# Reading a nanobody interface on a Streptomyces recombinase family protein

The target was a recombinase family protein from Streptomyces.

Target sequence: MASTQQDSQPAVPVRAVLYVCCERSLLRPALGAERAEEEGRAFAAERDITILETVTDPYGQPDPARRSGWQRVRELAHLGDIGMVIVRWPPSIAPEMPHDLRRRETSKLKEHGVDVRYSWAPPVAAGRPR

Starting nanobody, numbered sequentially rather than by an antibody scheme: EVQLVESGGGLVQAGGSLRLSCAASGFTFGYSTMGWYRQAPGKQRVVVASIMFDGYAEYPDSVKGRFTISRDNAKNTVYLQMNSLKPEDTAVYYCAKGDYWGYTLTLHWGQGTQVTVSS

Folding the sequences together gives this model.
Amino acid sequence: MASTQQDSQPAVPVRAVLYVCCERSLLRPALGAERAEEEGRAFAAERDITILETVTDPYGQPDPARRSGWQRVRELAHLGDIGMVIVRWPPSIAPEMPHDLRRRETSKLKEHGVDVRYSWAPPVAAGRPR
Amino acid sequence: EVQLVESGGGLVQAGGSLRLSCAASGFTFGYSTMGWYRQAPGKQRVVVASIMFDGYAEYPDSVKGRFTISRDNAKNTVYLQMNSLKPEDTAVYYCAKGDYWGYTLTLHWGQGTQVTVSS
Repeated sequence: MASTQQDSQPAVPVRAVLYVCCERSLLRPALGAERAEEEGRAFAAERDITILETVTDPYGQPDPARRSGWQRVRELAHLGDIGMVIVRWPPSIAPEMPHDLRRRETSKLKEHGVDVRYSWAPPVAAGRPR
Repeated sequence: EVQLVESGGGLVQAGGSLRLSCAASGFTFGYSTMGWYRQAPGKQRVVVASIMFDGYAEYPDSVKGRFTISRDNAKNTVYLQMNSLKPEDTAVYYCAKGDYWGYTLTLHWGQGTQVTVSS
């Protein structure tokens, strides 16, 4: 109890769920989901994030609360099992419009100490990390 | 109210090049998978290019290496660059938007643009 070196202990690795919900290609229906999973696993590996579970929803339901996979994401957050959700990009959670559904879901996760991270960004000149 | 308007078709000699454009409206373009299909007389409409929201493109073997699909999300526009054209590429070319509900795909089409490749 006398020691105050809080950073001398190895940190517990961040545990994440990898959430996949992407529009399918016209030639290969599984391509979008396969690429999202591959990118998400690379994102985690580069950052020493442990993926506890991969959860996939079919593309088409704009409200994440009505998707069985996203309901599982909420459950993992509520149980305290994860600190992070990895998603390819913001529309995989919910469209920008209407009703701010994306903001609703990210706020609920934050209340449980769960951050959302995006594994993909459009190509831009700025090389800053997302 | 999805609208897709193709342009850039015409008559071209074999071995030539042509660039098609598709102006899109009535939906959030930057979220959508887009494609080009073609239909030769008496044949079924078939896909010749697909591009996802992130720019990842796919082609059937029949046009791979000759056709390039691209998108400009700021202009809500999809392009098809067609090089080394052959008489067998003669068809009406359609811009398409996929719309998925669960496992069911519904396609939205433009009116098409004619491409004729002369020998």

Every structure and outcome described here came from computational prediction, and none was confirmed by experiment.

## The base of CDR3 and the CDR2 loop

In this binder, alanine in place of Gly98 did not appreciably alter predicted binding. Glycine at this CDR3 position only grazed the target's Glu23 and Leu26, and alanine, with its added methyl group, did the same. The binder's Tyr100 gained a hydrogen bond to the backbone of target Arg24, with no evident benefit. The starting design remained the baseline, the best design so far and the one on which the next variant was built.

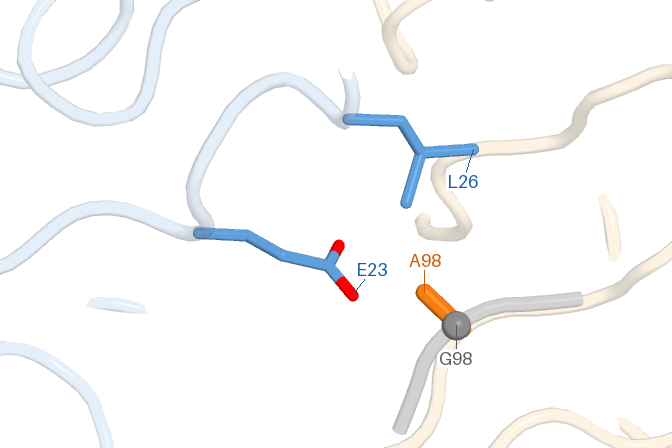
Alanine (orange) in place of Gly98 (gray), with target Glu23 and Leu26 (blue) and the old binder laid onto the new pose. Dashes in these pictures mark polar contacts in a single prediction; a bond that most other predictions lack is treated as absent in the text.

For the variant with glutamate in place of Met52, the predicted affinity held steady. In CDR2, methionine had rested against the target's Ser25, Leu31 and Gly32. Glutamate kept only Leu31 but formed a salt bridge with target Arg35, while the binder's Asp54 lost its bridge to target Arg88 and nearby packing shifted. The gains and losses may have cancelled, and the mutation was not kept.

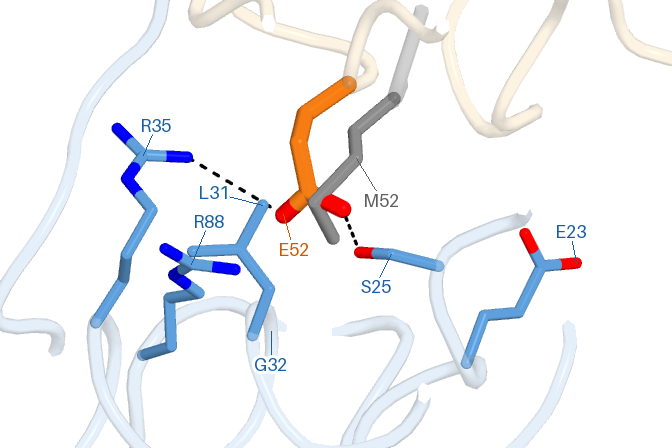
Glutamate in place of Met52, with target Ser25, Leu31, Gly32, Arg35 and Arg88.

With tryptophan in place of Phe53, predicted binding weakened sharply. The phenylalanine ring had lain against the target's Arg88, Trp89 and Trp120, a patch well suited to an aromatic partner. The variant could not be placed reliably on the target, so there were no new contacts to read. The larger double ring may not have fitted, and the baseline stood.

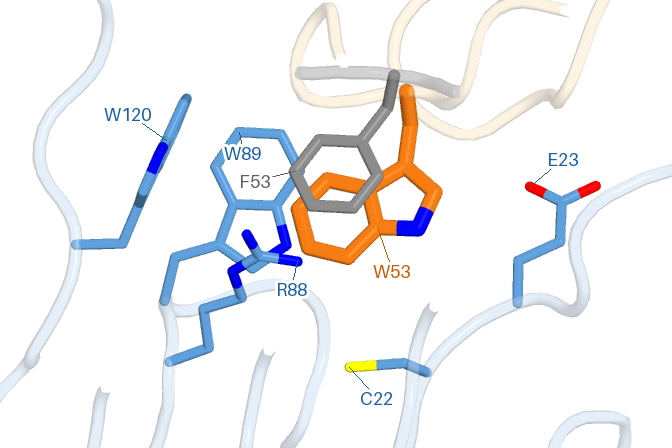
Tryptophan in place of Phe53, with target Arg88, Trp89 and Trp120.

The complex with the binder bearing tyrosine in place of Phe53 was predicted to be tighter than with the baseline. Tyrosine stayed against the target's Trp89 and Trp120, reached Glu23 and formed a hydrogen bond with Arg88. It probably preserved the fit of a single ring while its hydroxyl supplied a polar partner for the arginine. This variant became the baseline.

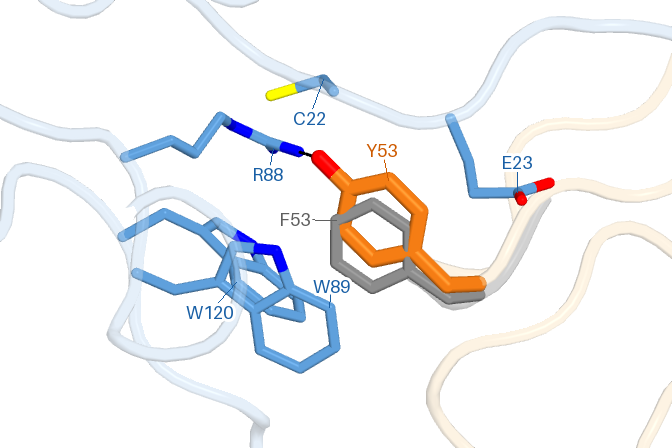
Tyrosine in place of Phe53, with target Glu23, Arg88, Trp89 and Trp120.

When glycine was put in place of Asp54, predicted affinity for the target fell steeply. The aspartate had formed salt bridges with the target's Arg35 and Arg88 and leaned on Trp120. Glycine has no side chain to do either job and also loosens the backbone, which may explain why no dependable binding arrangement emerged. Asp54 stayed.

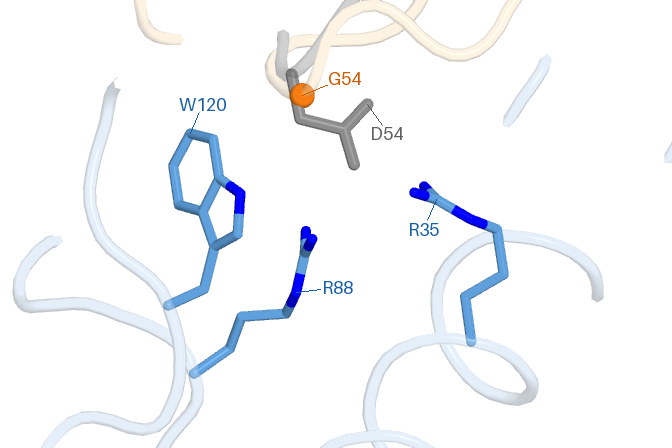
Glycine in place of Asp54, laid onto the earlier design's pose, with target Arg35, Arg88 and Trp120.

In this binder, threonine in place of Ser50 greatly reduced predicted binding. Serine had sat against the target's Leu26 and hydrogen-bonded to its backbone. Threonine also carries a hydroxyl, yet the variant's position on the target was uncertain. Its extra methyl group may have crowded a close approach to the target backbone, so that even a conservative mutation was costly. Ser50 was retained.

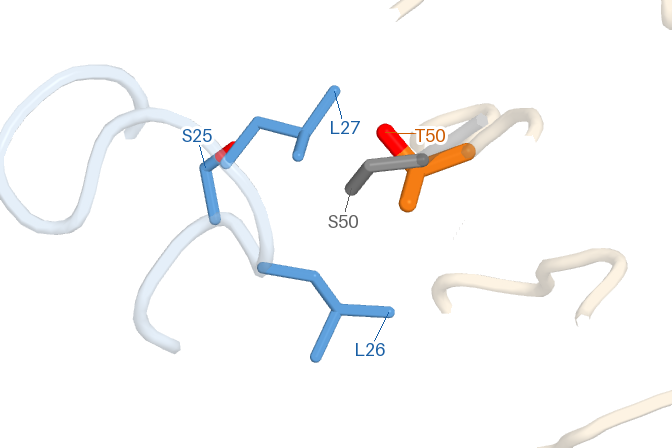
Threonine in place of Ser50, with target Ser25, Leu26 and Leu27.

## CDR3 and the target loops around Arg24 and Tyr59

For the variant with asparagine in place of Tyr100, the predicted affinity improved. In the baseline, tyrosine had touched the target's Arg24 and hydrogen-bonded to the backbone of Ser25. Asparagine nestled among target Glu23, Arg24 and Tyr59, bonding to Arg24 through both its backbone and its side chain. This closer polar fit apparently outweighed the loss of a hydrogen bond from binder Thr33 to the Arg24 backbone and of contact between binder Tyr103 and target Pro58. Asn100 joined Tyr53 in the baseline.

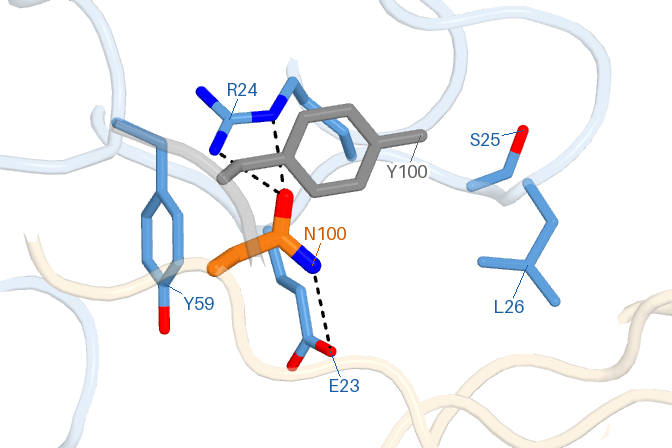
Asparagine in place of Tyr100, with target Glu23, Arg24, Ser25 and Tyr59.

With tyrosine in place of Trp101, predicted binding held steady. Tryptophan had spread across the target's Tyr59, Gly60, Gln61, Pro62 and Pro95, whereas tyrosine reached only Pro95. Other binder residues may have compensated: Thr33 regained its bond to the backbone of target Arg24, Met52 met target Glu23, and Tyr103 met target Gln61. The baseline kept Trp101.

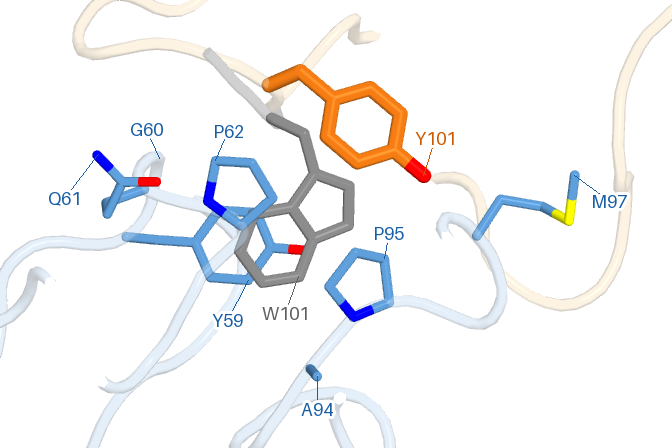
Tyrosine in place of Trp101, with target Tyr59, Gly60, Gln61, Pro62 and Pro95.

The complex with the binder bearing glutamate in place of Leu105 was predicted to be looser than with the baseline. Neither side chain did more than brush the target's Arg24. The cost seemed to lie at the binder's Asn100, which lost its hydrogen bonds to Arg24 and its contact with target Glu23, although binder Thr33 recovered its bond to the Arg24 backbone. The new charge may have disturbed the loop indirectly, and the mutation was dropped.

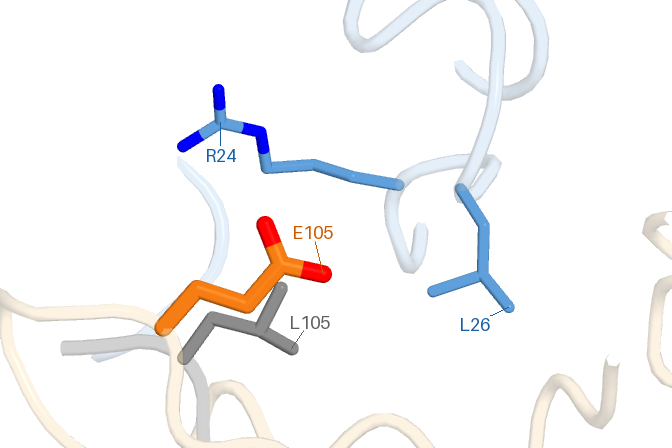
Glutamate in place of Leu105, with target Arg24 and Leu26.

## Binder positions 52 and 100, along target Glu23 to Gly32

When valine was put in place of Met52, predicted affinity fell sharply. Methionine had lain against Leu31 and Gly32 in a target helix, and the variant gave no trustworthy pose for comparison. Valine is also hydrophobic, but it is short and branched, and it probably could not reach that surface as the long, flexible methionine had. Met52 stayed.

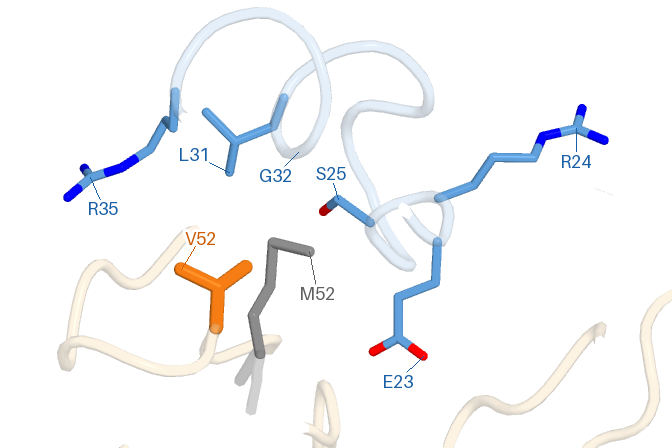
Valine in place of Met52, with target Ser25, Leu31 and Gly32.

In this binder, glutamate in place of Asn100 boosted predicted binding. Glutamate remained against the target's Arg24 and Tyr59, let go of Glu23, and traded asparagine's hydrogen bonds for a bond to the Arg24 backbone. Around it, binder Thr33 again bonded to that backbone, Tyr103 returned to target Pro58, and Leu105 settled against Arg24. A negative charge near the arginine may have helped, though no salt bridge appeared, and so may the better seating of these neighbours. The baseline now carried Tyr53 and Glu100.

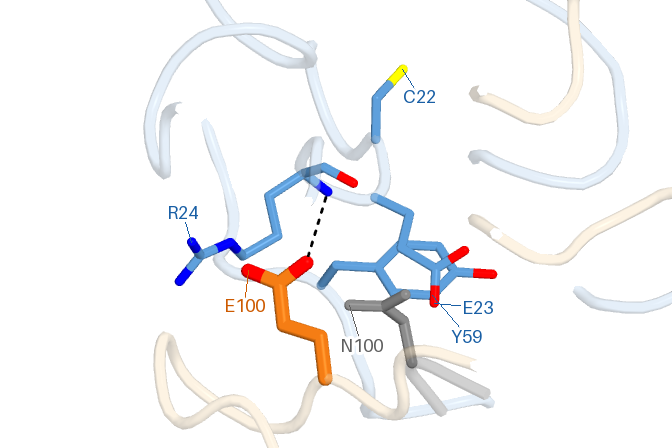
Glutamate in place of Asn100, with target Glu23, Arg24 and Tyr59.

For the variant with glutamate in place of Met52, now made on this newer baseline, the predicted affinity declined steeply. Methionine had contacted the target's Ser25, Leu31 and Gly32. Glutamate kept Leu31 and hydrogen-bonded to Ser25, but this time formed no salt bridge with Arg35. The binder also lost hydrogen bonds from Thr33 and Glu58 and packing by Tyr103, although Trp101 gained contacts. An unpaired charge may explain why a once neutral mutation was now harmful. It was discarded.

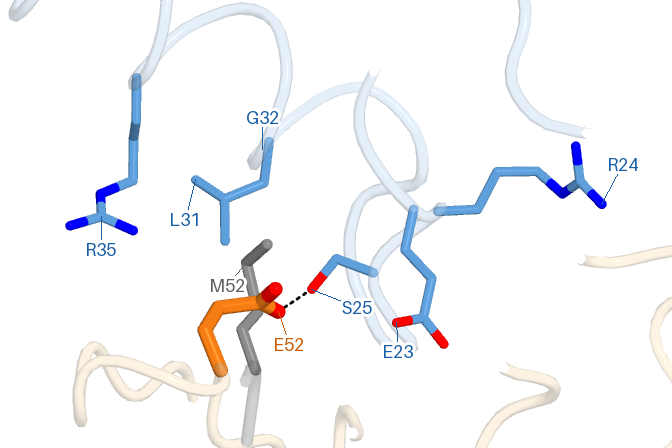
Glutamate in place of Met52, with target Ser25, Leu31, Gly32 and Arg35.

## CDR1 and CDR2 at the target's tryptophans

With tryptophan in place of Tyr31, predicted binding weakened greatly. In CDR1, both rings lay against the target's Trp89, Pro91, Pro95 and Glu96, but only tyrosine hydrogen-bonded to the Glu96 backbone. Since the packing partners were unchanged, the missing bond was the likeliest cause, though added bulk could have contributed. Tyr31 was retained.

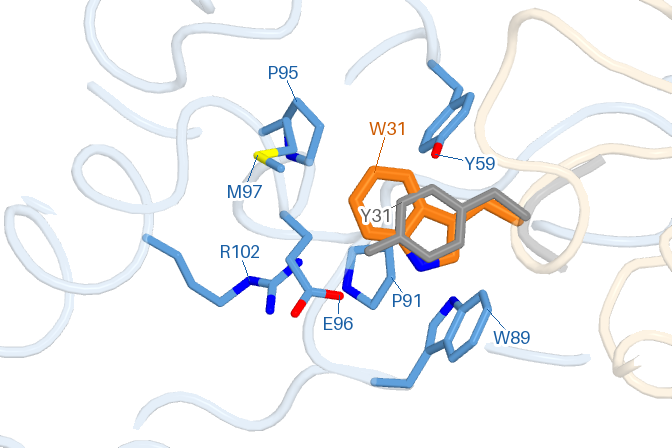
Tryptophan in place of Tyr31, with target Trp89, Pro91, Pro95 and Glu96.

The complex with the binder bearing phenylalanine in place of Asp54 was predicted to be far looser than with the baseline. No reliable placement was found. A ring might seem a good match for the target's Trp120, but it could not replace aspartate's salt bridges to Arg35 and Arg88. That tiny glycine and bulky phenylalanine both fared so poorly pointed to the lost charge as the common cause. Asp54 stayed.

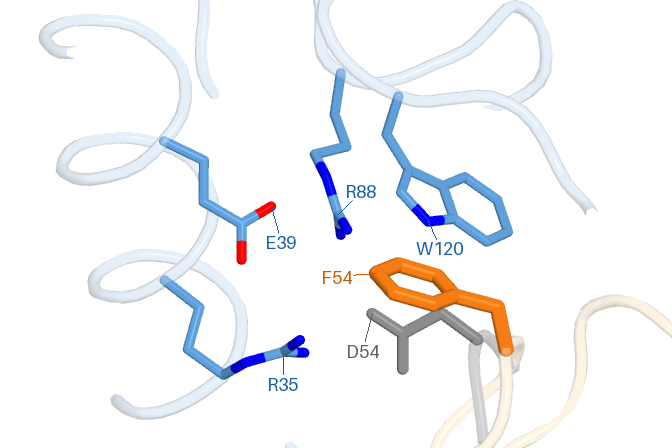
Phenylalanine in place of Asp54, laid onto the earlier design's pose, with target Arg35, Glu39, Arg88 and Trp120.

## CDR3 beside the target's Glu23

When tryptophan was put in place of Glu100, predicted affinity fell. Tryptophan kept the hydrogen bond to the backbone of target Arg24, so that bond alone was evidently not enough. The ring left target Tyr59 and lay against Glu23, Arg24 and Pro29. Despite some new packing nearby, binder Thr33 lost its hydrogen bonds to Glu23 and binder Met52 parted from target Leu31, suggesting that the bulk displaced its neighbours. The baseline was unchanged.

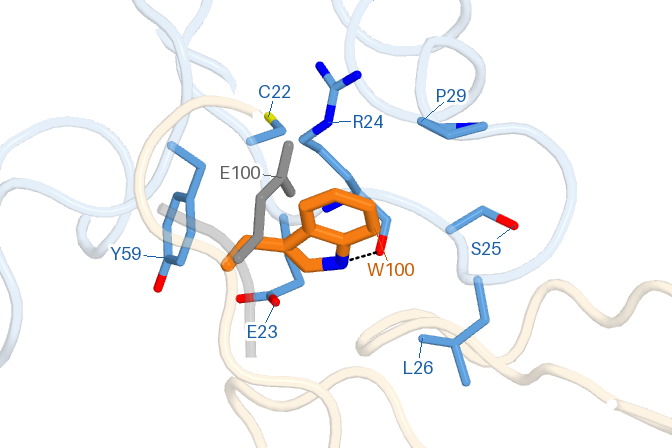
Tryptophan in place of Glu100, with target Glu23, Arg24, Pro29 and Tyr59.

In this binder, methionine in place of Glu100 reduced predicted binding. Methionine is similar in length and touched the target's Glu23, Arg24 and Tyr59, but it made no hydrogen bond to the Arg24 backbone. Extra packing by the binder's Thr33 and Trp101 did not make up the difference, which suggested that glutamate's charged tip mattered as well as its reach. Glu100 was kept.

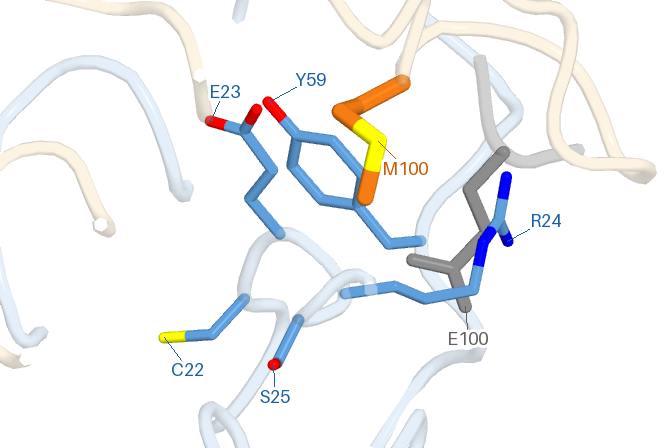
Methionine in place of Glu100, with target Glu23, Arg24 and Tyr59.

For the variant with threonine in place of Glu100, the predicted affinity declined. Threonine gave up target Arg24 and only bonded to target Tyr59 through its own backbone. The binder's Trp101 and Gly102 gained contacts, while Met52, Tyr103 and Leu105 lost packing. Although polar, threonine was perhaps too short and branched to engage Arg24, and the mutation was not carried forward.

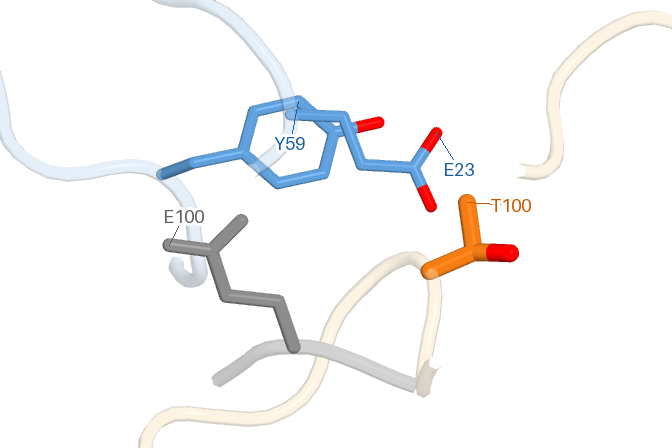
Threonine in place of Glu100, with target Glu23 and Tyr59 and the old binder laid onto the new pose.

With alanine in place of Gly98, now alongside Tyr53 and Glu100, predicted binding improved. As before, both residues merely skimmed the target's Glu23 and Leu26. Elsewhere, the binder's framework residue Tyr37 met Leu26 and its Glu100 met Glu23, while Tyr31 lost target Trp89 and Thr33 lost a hydrogen bond to Glu23. These mixed shifts did not clearly explain the gain, though alanine may have steadied the base of the altered loop. This variant became the baseline.

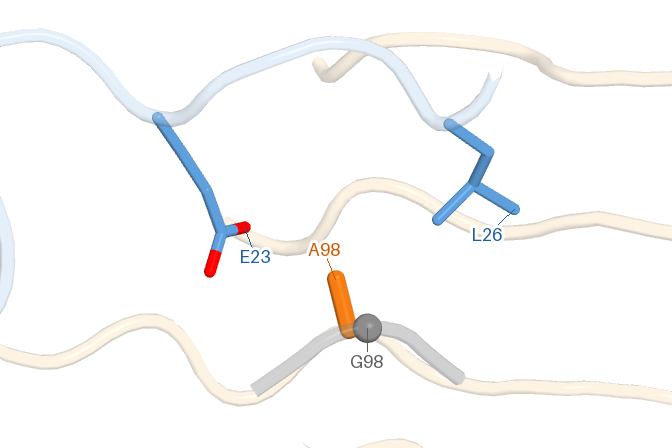
Alanine in place of Gly98, with target Glu23 and Leu26.

## The interface as a whole

The best design carried tyrosine in place of Phe53, alanine in place of Gly98 and glutamate in place of Tyr100. It was predicted to bind far better than the starting nanobody, and its interface was modelled with confidence.

Final sequence: EVQLVESGGGLVQAGGSLRLSCAASGFTFGYSTMGWYRQAPGKQRVVVASIMYDGYAEYPDSVKGRFTISRDNAKNTVYLQMNSLKPEDTAVYYCAKADEWGYTLTLHWGQGTQVTVSS

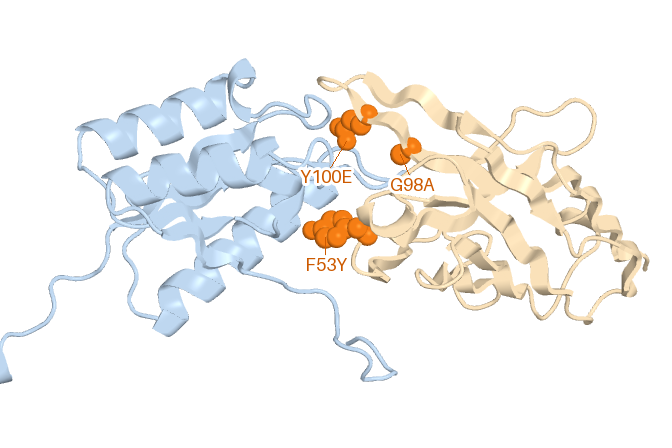
The whole final complex, with the target pale blue, the binder pale orange and the side chains that differ from the start as orange spheres.

The predictions favored a closely fitted CDR2. That meant a small serine at binder position 50 against the backbone of target Leu26, a flexible methionine at 52 beside target Gly32, a tyrosine at 53 bonded to target Arg88, and an aspartate at 54 bridging target Arg35 and Arg88. In CDR1 they favored Tyr31, hydrogen-bonded to the backbone of target Glu96. The binder's Thr33, Tyr56 and Glu58 also contributed contacts but were never varied.

In CDR3, the predictions preferred a medium-sized polar side chain at 100 that could hydrogen-bond to target Arg24, with glutamate best despite the like charge of target Glu23 nearby. Position 101 accepted tryptophan or tyrosine, and alanine at 98 helped only in the later background, so a neutral mutation could be worth revisiting.

They disfavored tryptophan at 31, 53 or 100, branching near the backbone at 50, 52 or 100, methionine at 100, and removal of the charge at 54. New negative charge at 52 or 105 was at best neutral, even on a target surface rich in arginine.